A binder for this site on a bacterial hydrogenase maturation protease faced a mixed chemical problem. The surface combined nonpolar side chains on strands and a helix with acidic and basic groups close by. Covering the nonpolar parts meant displacing water without stranding a charge or crowding a neighbor.

Target sequence: MAVVGVGQELNGDDAAGVRVARALLKRQRAGSSDAPRPAPFSLLVVEAAHAPENCTGAVRRFAPDLVLVVDAAEMGDPPGTIRWLDWREAAGFDASTHTLSVSMLARYLIAELSCEVGVIGIQVQNTSLGAPVSPPVRRAIGSVCRGLTTLLLGVHAPSTPGEA

Starting binder, an 88-residue miniprotein: MSEKELRKASKEARRRINEAPDEDKLEVIKEVEEEFEELLEKVEEEGDDPEVLKRLYMILIMLKMLKTMLGDGENVDLAKFIKHILGL

Modelled complex:
Amino acid sequence: MAVVGVGQELNGDDAAGVRVARALLKRQRAGSSDAPRPAPFSLLVVEAAHAPENCTGAVRRFAPDLVLVVDAAEMGDPPGTIRWLDWREAAGFDASTHTLSVSMLARYLIAELSCEVGVIGIQVQNTSLGAPVSPPVRRAIGSVCRGLTTLLLGVHAPSTPGEA
Amino acid sequence: MSEKELRKASKEARRRINEAPDEDKLEVIKEVEEEFEELLEKVEEEGDDPEVLKRLYMILIMLKMLKTMLGDGENVDLAKFIKHILGL
Repeated sequence: MAVVGVGQELNGDDAAGVRVARALLKRQRAGSSDAPRPAPFSLLVVEAAHAPENCTGAVRRFAPDLVLVVDAAEMGDPPGTIRWLDWREAAGFDASTHTLSVSMLARYLIAELSCEVGVIGIQVQNTSLGAPVSPPVRRAIGSVCRGLTTLLLGVHAPSTPGEA
Repeated sequence: MSEKELRKASKEARRRINEAPDEDKLEVIKEVEEEFEELLEKVEEEGDDPEVLKRLYMILIMLKMLKTMLGDGENVDLAKFIKHILGL
């Protein structure tokens, strides 16, 4: 499976998807060893940033069964709300530049790989140029990243009995 | 296990989660996760349909993610997640 982080780091909370992917990559490196990955849970993590269409080659070569896109969104919810986005329904998917790029990426990957694509949205508070990531969005980034870490545990998996 | 049987189990699990009071939803999700883990173990041992295995893996990953985010106290639109994960 693949996790694709989308966003613009310079625009406050619009960095959310990139921040999730980067944090997940750091956890993957920190837990990395020479141990072989389990066959059912091979994982690719991509910081696609503001140009998700440029990751299509890497994702196609990896041939995942499931692609999870993490993206910032304006959904009319309290800041930091986490939602599964209906990327196929234009009215339910915000008309940002990321929205178009993500739906084009999803349609391409489904056509080429017959994979499943899910989009996880994080409700933004402030996307101004140069703004920091807001506290509620920062908490959501951390929680989404911890949730996705279950994929890494499946890859690196066995708990060590004597050290728990 | 067939795709029809998996769809029936998923529909029942979705109903149980949706009908649970909000204060109980996390505990019901934990119970559903355990039931699907047992189903996955049986299907892996029996060498069943690859499409059923793939779907069970996806369901379990998404249930584990939901469990983590709710346990963290984040505001999650459960209806959308459950509809996609366990929907027909």

All structures and binding outcomes here were computed predictions, and none was measured. Each trial altered the baseline, meaning the best binder up to that point. Initially, the binder's third helix lay across target Leu66, Leu68, Trp84 and the helix bearing Gly147. The following binder loop paired its backbone with target Ile82, and the fourth helix covered target Arg83 and Trp84.

## Trial 1: positions 54 and 75

Two substitutions were made together, lysine 54 to tryptophan and asparagine 75 to valine. Lys54, in the third helix, had rested against target Asp65. Asn75, in the loop, had hydrogen-bonded to target Thr81 and paired its backbone with target Ile82. Predicted binding deteriorated sharply, and the model could not place the variant reliably. Replacing polar side chains with nonpolar ones beside polar partners may have been costly, but neither substitution could be blamed individually.

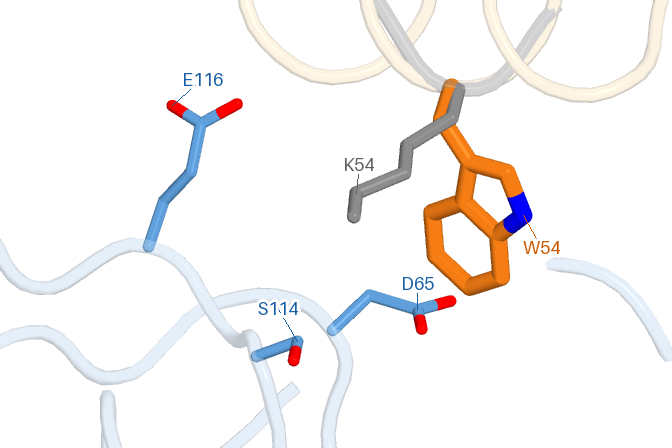
Lysine 54 to tryptophan, laid onto the baseline pose near Asp65, Ser114 and Glu116, with the old side chain gray, the new one orange and target residues blue. Only one of the repeated predictions is pictured each time, with dashes for its possible hydrogen bonds; some don't hold up in repeat predictions, and the text doesn't count them.

## Trial 2: position 69

The substitution was methionine 69 to isoleucine, in the third helix, where methionine had touched target Ile82 and Val144. In the model, it appeared to enhance binding. Ile69 kept only the Val144 contact, while hydrogen bonds formed from binder Glu44 to target His156 and from binder Glu74 to target Ser143. A shorter, less flexible side chain may have let the helix settle more comfortably. This variant became the baseline.

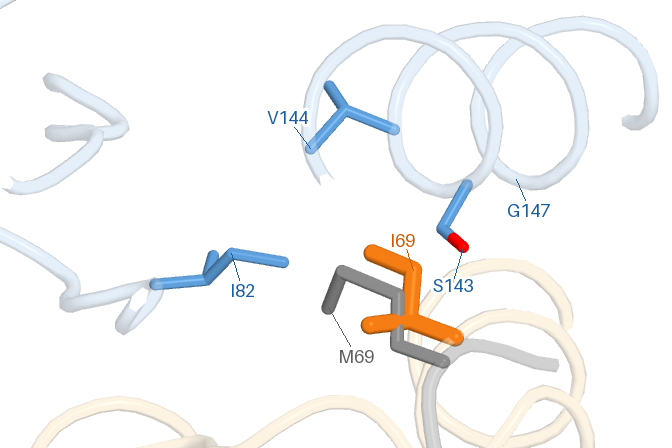
Methionine 69 to isoleucine, with target Ile82, Ser143, Val144 and Gly147.

## Trial 3: position 62

Next came methionine 62 to alanine, at a third-helix position that had contacted target Leu66, Leu68 and Trp84. The computed binding call was a gain. Ala62 touched only Trp84, and the pose shifted. Binder Lys54 and Tyr57 reached target Leu66, and Lys54 traded a salt bridge with target Asp65 for a hydrogen bond to the backbone of target Ser114. Methionine had perhaps been too bulky for the best fit. Ala62 was carried forward alongside Ile69.

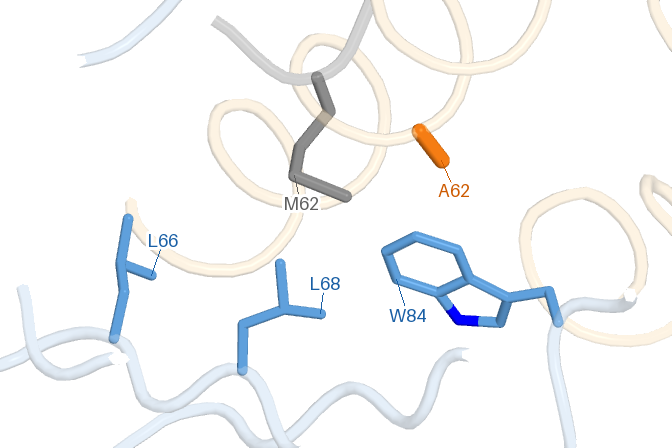
Methionine 62 to alanine, with target Leu66, Leu68 and Trp84.

## Trial 4: position 61

This trial changed isoleucine 61 to glutamate. From the third helix, isoleucine had lain against target Met1 and Leu151. Introducing glutamate was predicted to lower binding greatly, and no dependable pose emerged. A carboxylate is costly to strip of water beside nonpolar residues, which may have mattered in this particular baseline. The substitution was not kept.

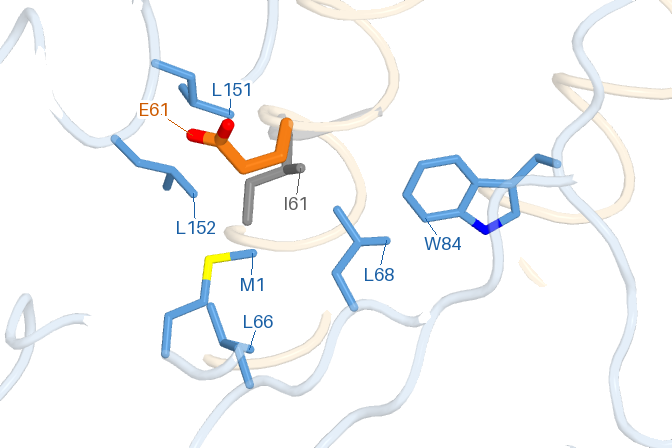
Isoleucine 61 to glutamate, laid onto the baseline pose near target Met1, Leu66, Leu68, Trp84 and Leu151.

## Trial 5: position 2

The substitution serine 2 to threonine fell in the binder's opening loop, which made no lasting target contact at that position. The variant was expected to bind much as before. Thr2 also stayed clear of the target, probably explaining the indifference, although binder Asn75 gained a hydrogen bond to the backbone of target Pro79. The baseline stood.

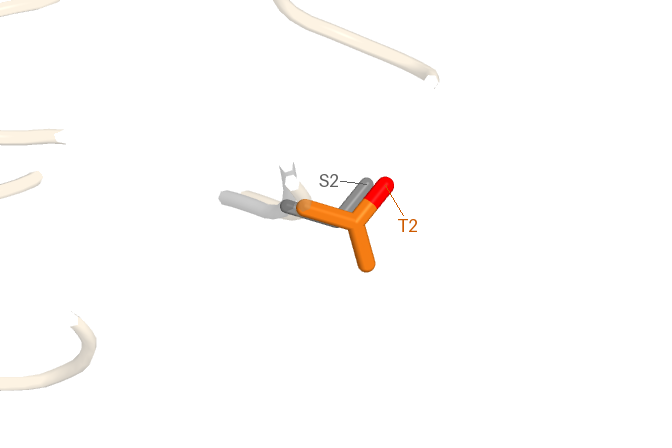
Serine 2 to threonine, with no target residue close enough to draw.

## Trial 6: position 58

In the third helix, the trial changed methionine 58 to phenylalanine. Methionine had reached across target Leu66, Trp84, Glu116, Val117 and Gly118. The predicted strength of binding shrank greatly. Phe58 retained only Leu66 and Trp84, and binder Lys54 and Tyr57 lost their hold on Leu66. A rigid ring apparently could not follow the surface as the flexible chain had, so Met58 stayed.

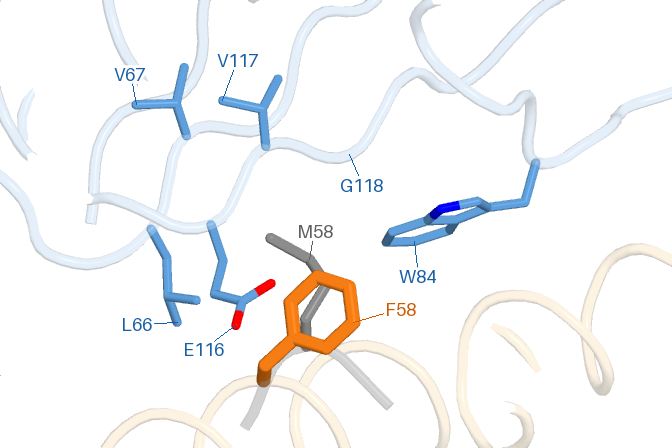
Methionine 58 to phenylalanine, with target Leu66, Trp84, Glu116, Val117 and Gly118.

## Trial 7: position 84

The trial substituted histidine 84 to tyrosine in the fourth helix, where histidine had rested on target Asp86. Modelled binding deteriorated. Tyr84 touched target Trp84 as well as Asp86, but binder Lys80 lost its salt bridge to target Asp77, and the binder's own Asp77 came close to that same acid. The larger ring may have disturbed the neighboring charges, and it was discarded.

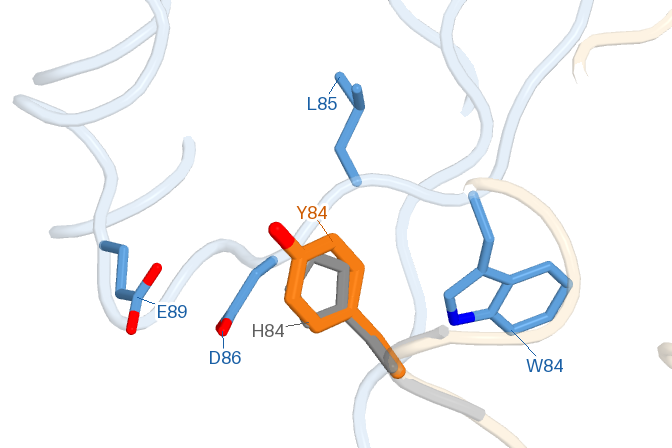
Histidine 84 to tyrosine, with target Trp84, Leu85, Asp86 and Glu89.

## Trial 8: position 7

The substitution arginine 7 to lysine lay in the first helix, where arginine had no regular target partner. It appeared to leave predicted binding essentially unaffected. Lys7 preserved the charge and likewise stayed off the interface. The salt bridge from binder Arg55 to target Glu116 disappeared, suggesting that it was dispensable. The baseline was retained.

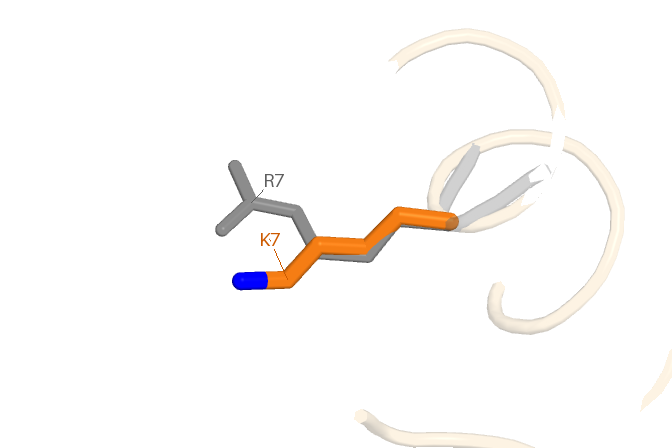
Arginine 7 to lysine, with no target residue within drawing range.

## Trial 9: positions 8 and 61

This trial combined lysine 8 to glutamate with isoleucine 61 to glutamate. Lys8, in the first helix, had lacked any consistent target contact, whereas Ile61 had touched target Met1 and Leu151. The computed call was a large loss, without a trustworthy pose. Glu61 alone had done similar damage to this baseline, so it could account for the result, and Glu8 offered no rescue. Neither was kept.

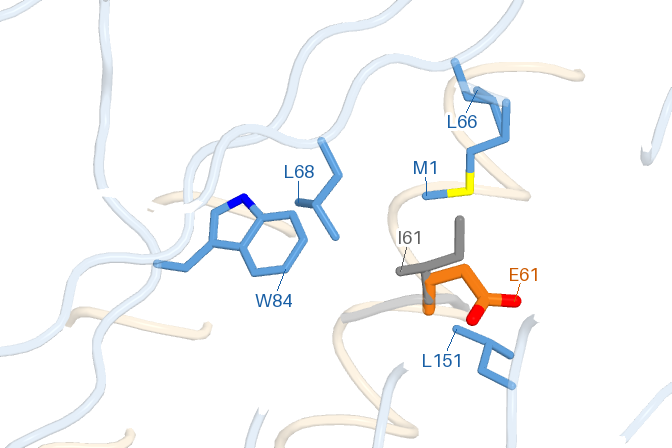
Isoleucine 61 to glutamate, laid onto the baseline pose beside target Met1, Leu68, Trp84 and Leu151.

## Trial 10: position 65

The next substitution was methionine 65 to alanine. This third-helix methionine had covered target Val144, Gly147 and Leu148. Introducing alanine lowered predicted binding severely and left the placement uncertain. Glycine has no side chain, so it leaves a hollow on a helix that a partner can fill. Alanine was probably too short to fill it or reach the neighboring nonpolar residues, and Met65 remained.

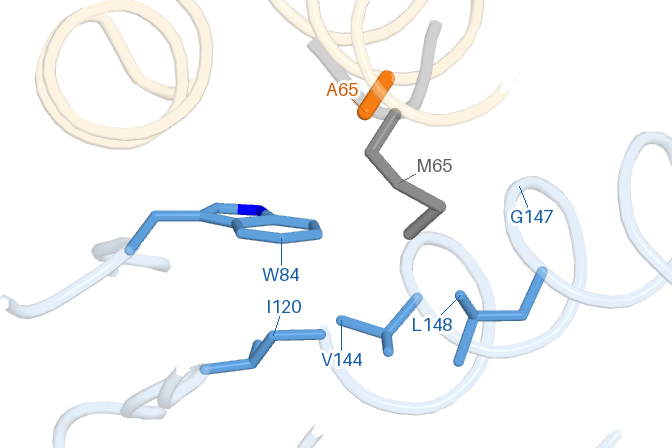
Methionine 65 to alanine, with target Trp84, Ile120, Val144, Gly147 and Leu148.

## Trial 11: position 76

In the loop, the trial changed valine 76 to alanine. Valine had only grazed target Thr81 and Ile82. The variant was predicted to bind far less avidly, and the model found no convincing arrangement. Such light contacts did not explain the loss. Valine may instead have supported the loop's shape between binder Asn75 and Asp77, the backbone partners of target Ile82. Val76 was retained.

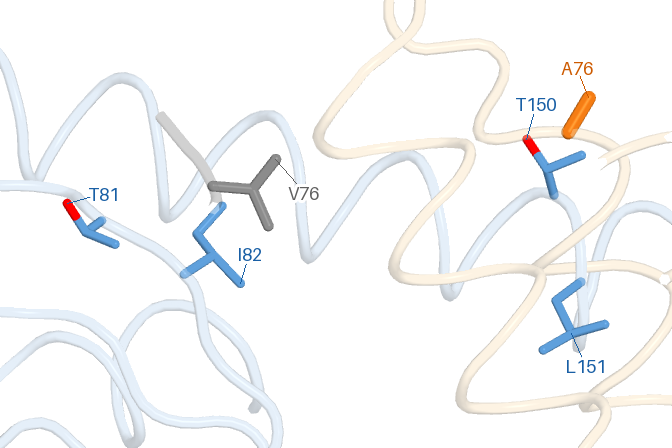
Valine 76 to alanine, laid onto the baseline pose, with target Thr81, Ile82, Thr150 and Leu151.

## Trial 12: position 62

Here the substitution was alanine 62 to aspartate, where alanine had sat against target Trp84. The computed strength of binding fell steeply, with no reliable pose. Size alone seemed an unlikely cause, since the larger methionine had been accommodated. More probably, aspartate placed a charge against a nonpolar surface with nothing to compensate it. Ala62 stayed.

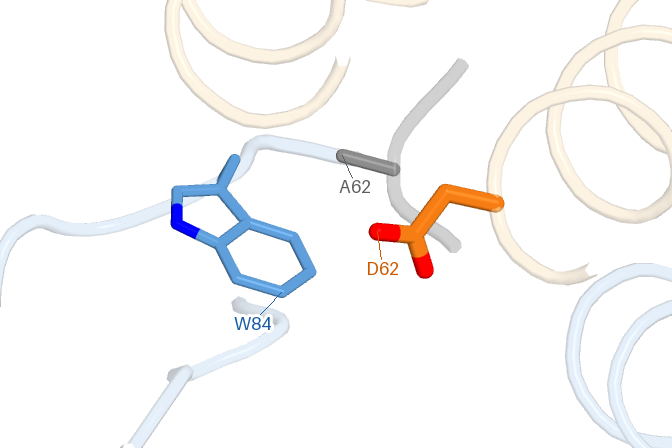
Alanine 62 to aspartate, beside target Trp84.

## Trial 13: positions 61 and 80

This trial paired isoleucine 61 to glutamate with lysine 80 to glycine. Ile61 had contacted target Met1 and Leu151. Lys80, in the fourth helix, had formed a salt bridge with target Asp77 while lying against the like-charged target Arg83. Relative to the baseline, predicted binding improved.

Glu61 still touched Met1 and Leu151, and Gly80 just brushed target Trp84. The pose shifted, bringing binder Met65 onto target Leu68 and Trp84 while binder Lys54 and Tyr57 left target Leu66. Removing lysine's bulk and its repulsion with Arg83 may have allowed a placement that tolerated glutamate. Gly80 evidently changed the outcome for a binder carrying Glu61, but it was never tested alone, so whether Glu61 helped remained unknown. Both entered the baseline.

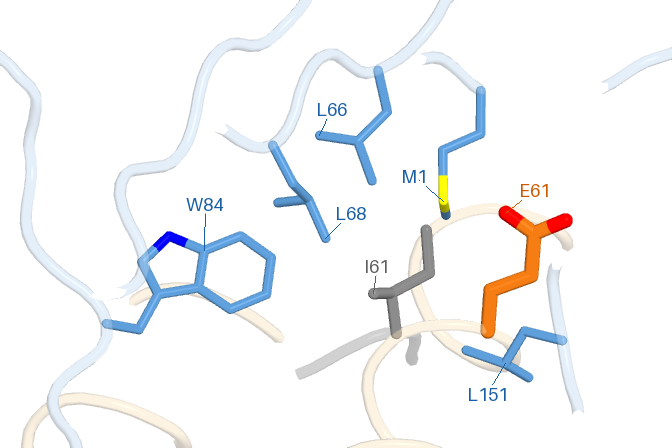
Isoleucine 61 to glutamate, with target Met1, Leu66, Leu68, Trp84 and Leu151.

## Trial 14: position 83

The substitution was lysine 83 to arginine, in the fourth helix, where lysine had made only glancing contact with target Glu89. Modelled binding appeared largely unaffected. Arg83 found no stable partner, although binder Tyr57 picked up target Pro40 and Phe41. The position probably contributed little with either basic side chain, and the baseline stood.

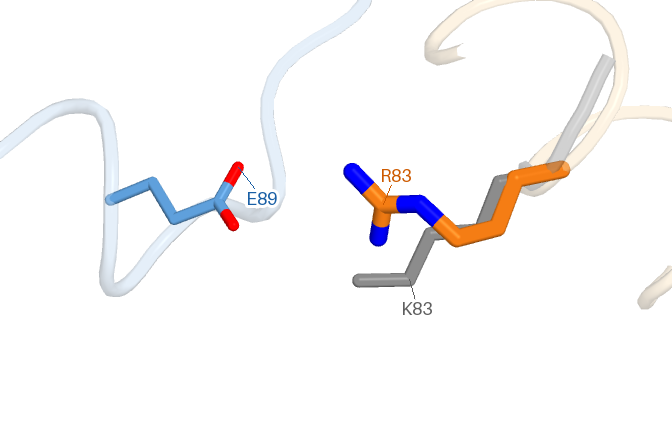
Lysine 83 to arginine, near target Glu89.

## Trial 15: position 74

The trial changed glutamate 74 to glutamine in the loop, where glutamate had lain against target Ile82, Arg139 and Ser143. The predicted call was no appreciable change. Gln74 kept the same partners, suggesting that shape mattered more here than negative charge, despite the nearby arginine. Glu74 remained in the baseline.

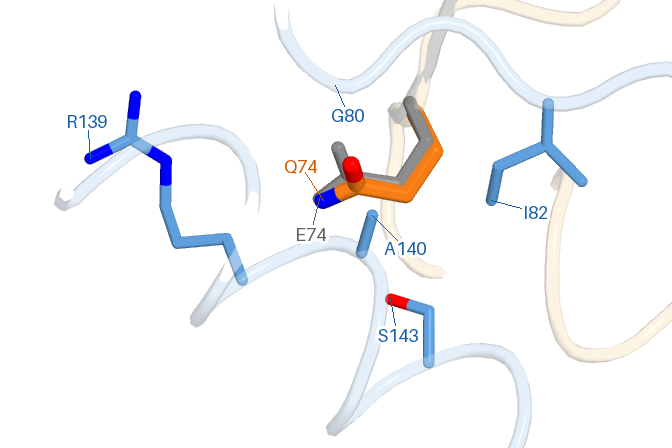
Glutamate 74 to glutamine, with target Ile82, Arg139, Ala140 and Ser143.

## Trial 16: positions 65 and 76

The substitutions were methionine 65 to arginine and valine 76 to isoleucine. Met65 had contacted target Leu68, Trp84, Gly147 and Leu148, while Val76 had skimmed target Ile82. Introducing the pair was predicted to lower binding drastically, and no credible pose resulted. Burying arginine's charge was a plausible cause, but position 76 had also been sensitive, so the effects could not be separated. Both were dropped.

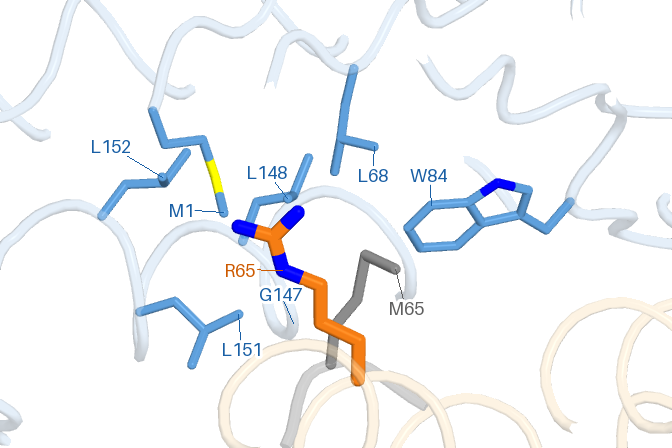
Methionine 65 to arginine, laid onto the baseline pose near target Leu68, Trp84, Gly147 and Leu148.

## Trial 17: position 88

At the binder's C-terminus, the trial changed leucine 88 to phenylalanine. Leucine had rested on target Leu66 and Glu116. The variant was expected to bind much less avidly. Phe88 made no persistent target contact, so the larger, flatter side chain may not have fitted the space leucine had occupied. Leu88 was kept.

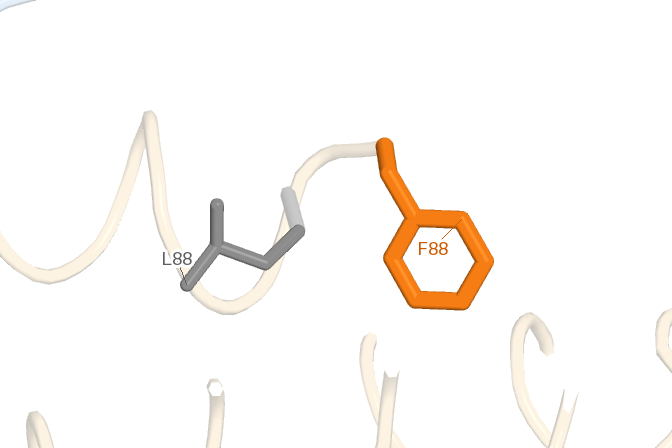
Leucine 88 to phenylalanine, with the old binder laid onto the new pose and no target residue close enough to draw.

## Trial 18: position 72

The substitution aspartate 72 to alanine lay at the end of the third helix. Aspartate had hydrogen-bonded to target Ser143 and formed a salt bridge with target Arg146. Predicted binding strength shrank greatly, and the model could not settle on a pose. Alanine could make neither interaction, which probably removed a polar anchor. Asp72 stayed.

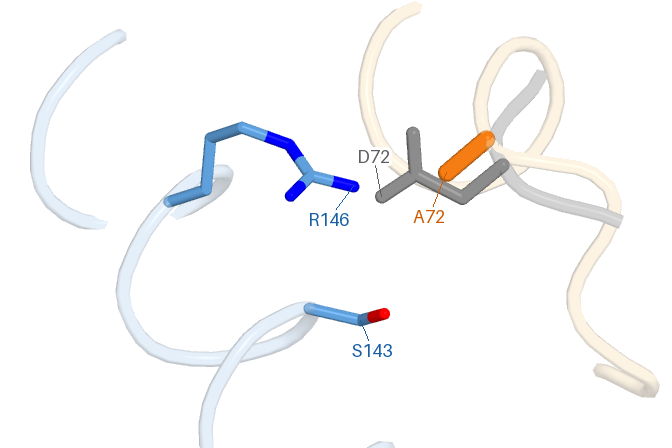
Aspartate 72 to alanine, with target Ser143 and Arg146.

## The resulting design

The best design was that of trial 13, carrying Glu61, Ala62, Ile69 and Gly80. It was predicted to bind far better than the starting binder, with a confidently modelled interface.

Final sequence: MSEKELRKASKEARRRINEAPDEDKLEVIKEVEEEFEELLEKVEEEGDDPEVLKRLYMILEALKMLKTILGDGENVDLAGFIKHILGL

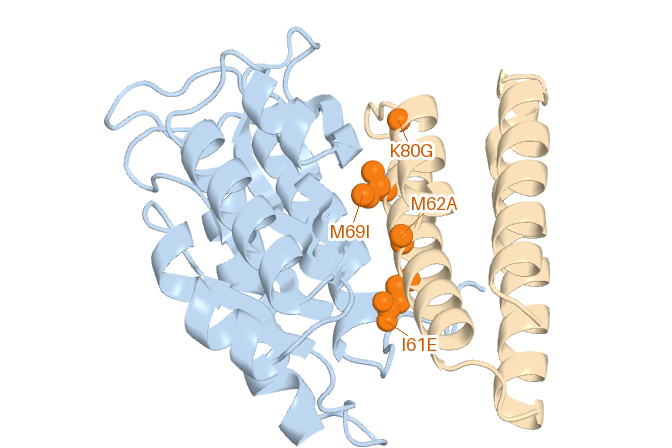
The final complex, with the target pale blue, the binder pale orange and side chains differing from the start shown as orange spheres.

## What the predictions favored

The predictions favored nonpolar side chains of well-matched size against the target's nonpolar patch. On the binder, these were flexible Met58 at target Leu66, small Ala62 at target Trp84, long Met65 across target Leu68, Trp84, Gly147 and Leu148, and compact Ile69 at target Val144. Binder Leu88 added cover at target Leu66, and binder Phe81, never varied, lay over target Ile82 and Trp84.

Around that core, they favored binder Asp72 facing target Ser143 and Arg146, histidine over tyrosine at binder position 84, and valine over alanine at 76. The final pose also retained the backbone pairing of binder Asn75 and Asp77 with target Ile82. Binder positions 2, 7, 74 and 83 tolerated conservative substitutions.

The changes to avoid in the binder were phenylalanine at 58 or 88, aspartate at 62, and alanine at 65 or 72. Glutamate at 61 was favored only in the company of glycine at 80, and was otherwise predicted to weaken binding severely.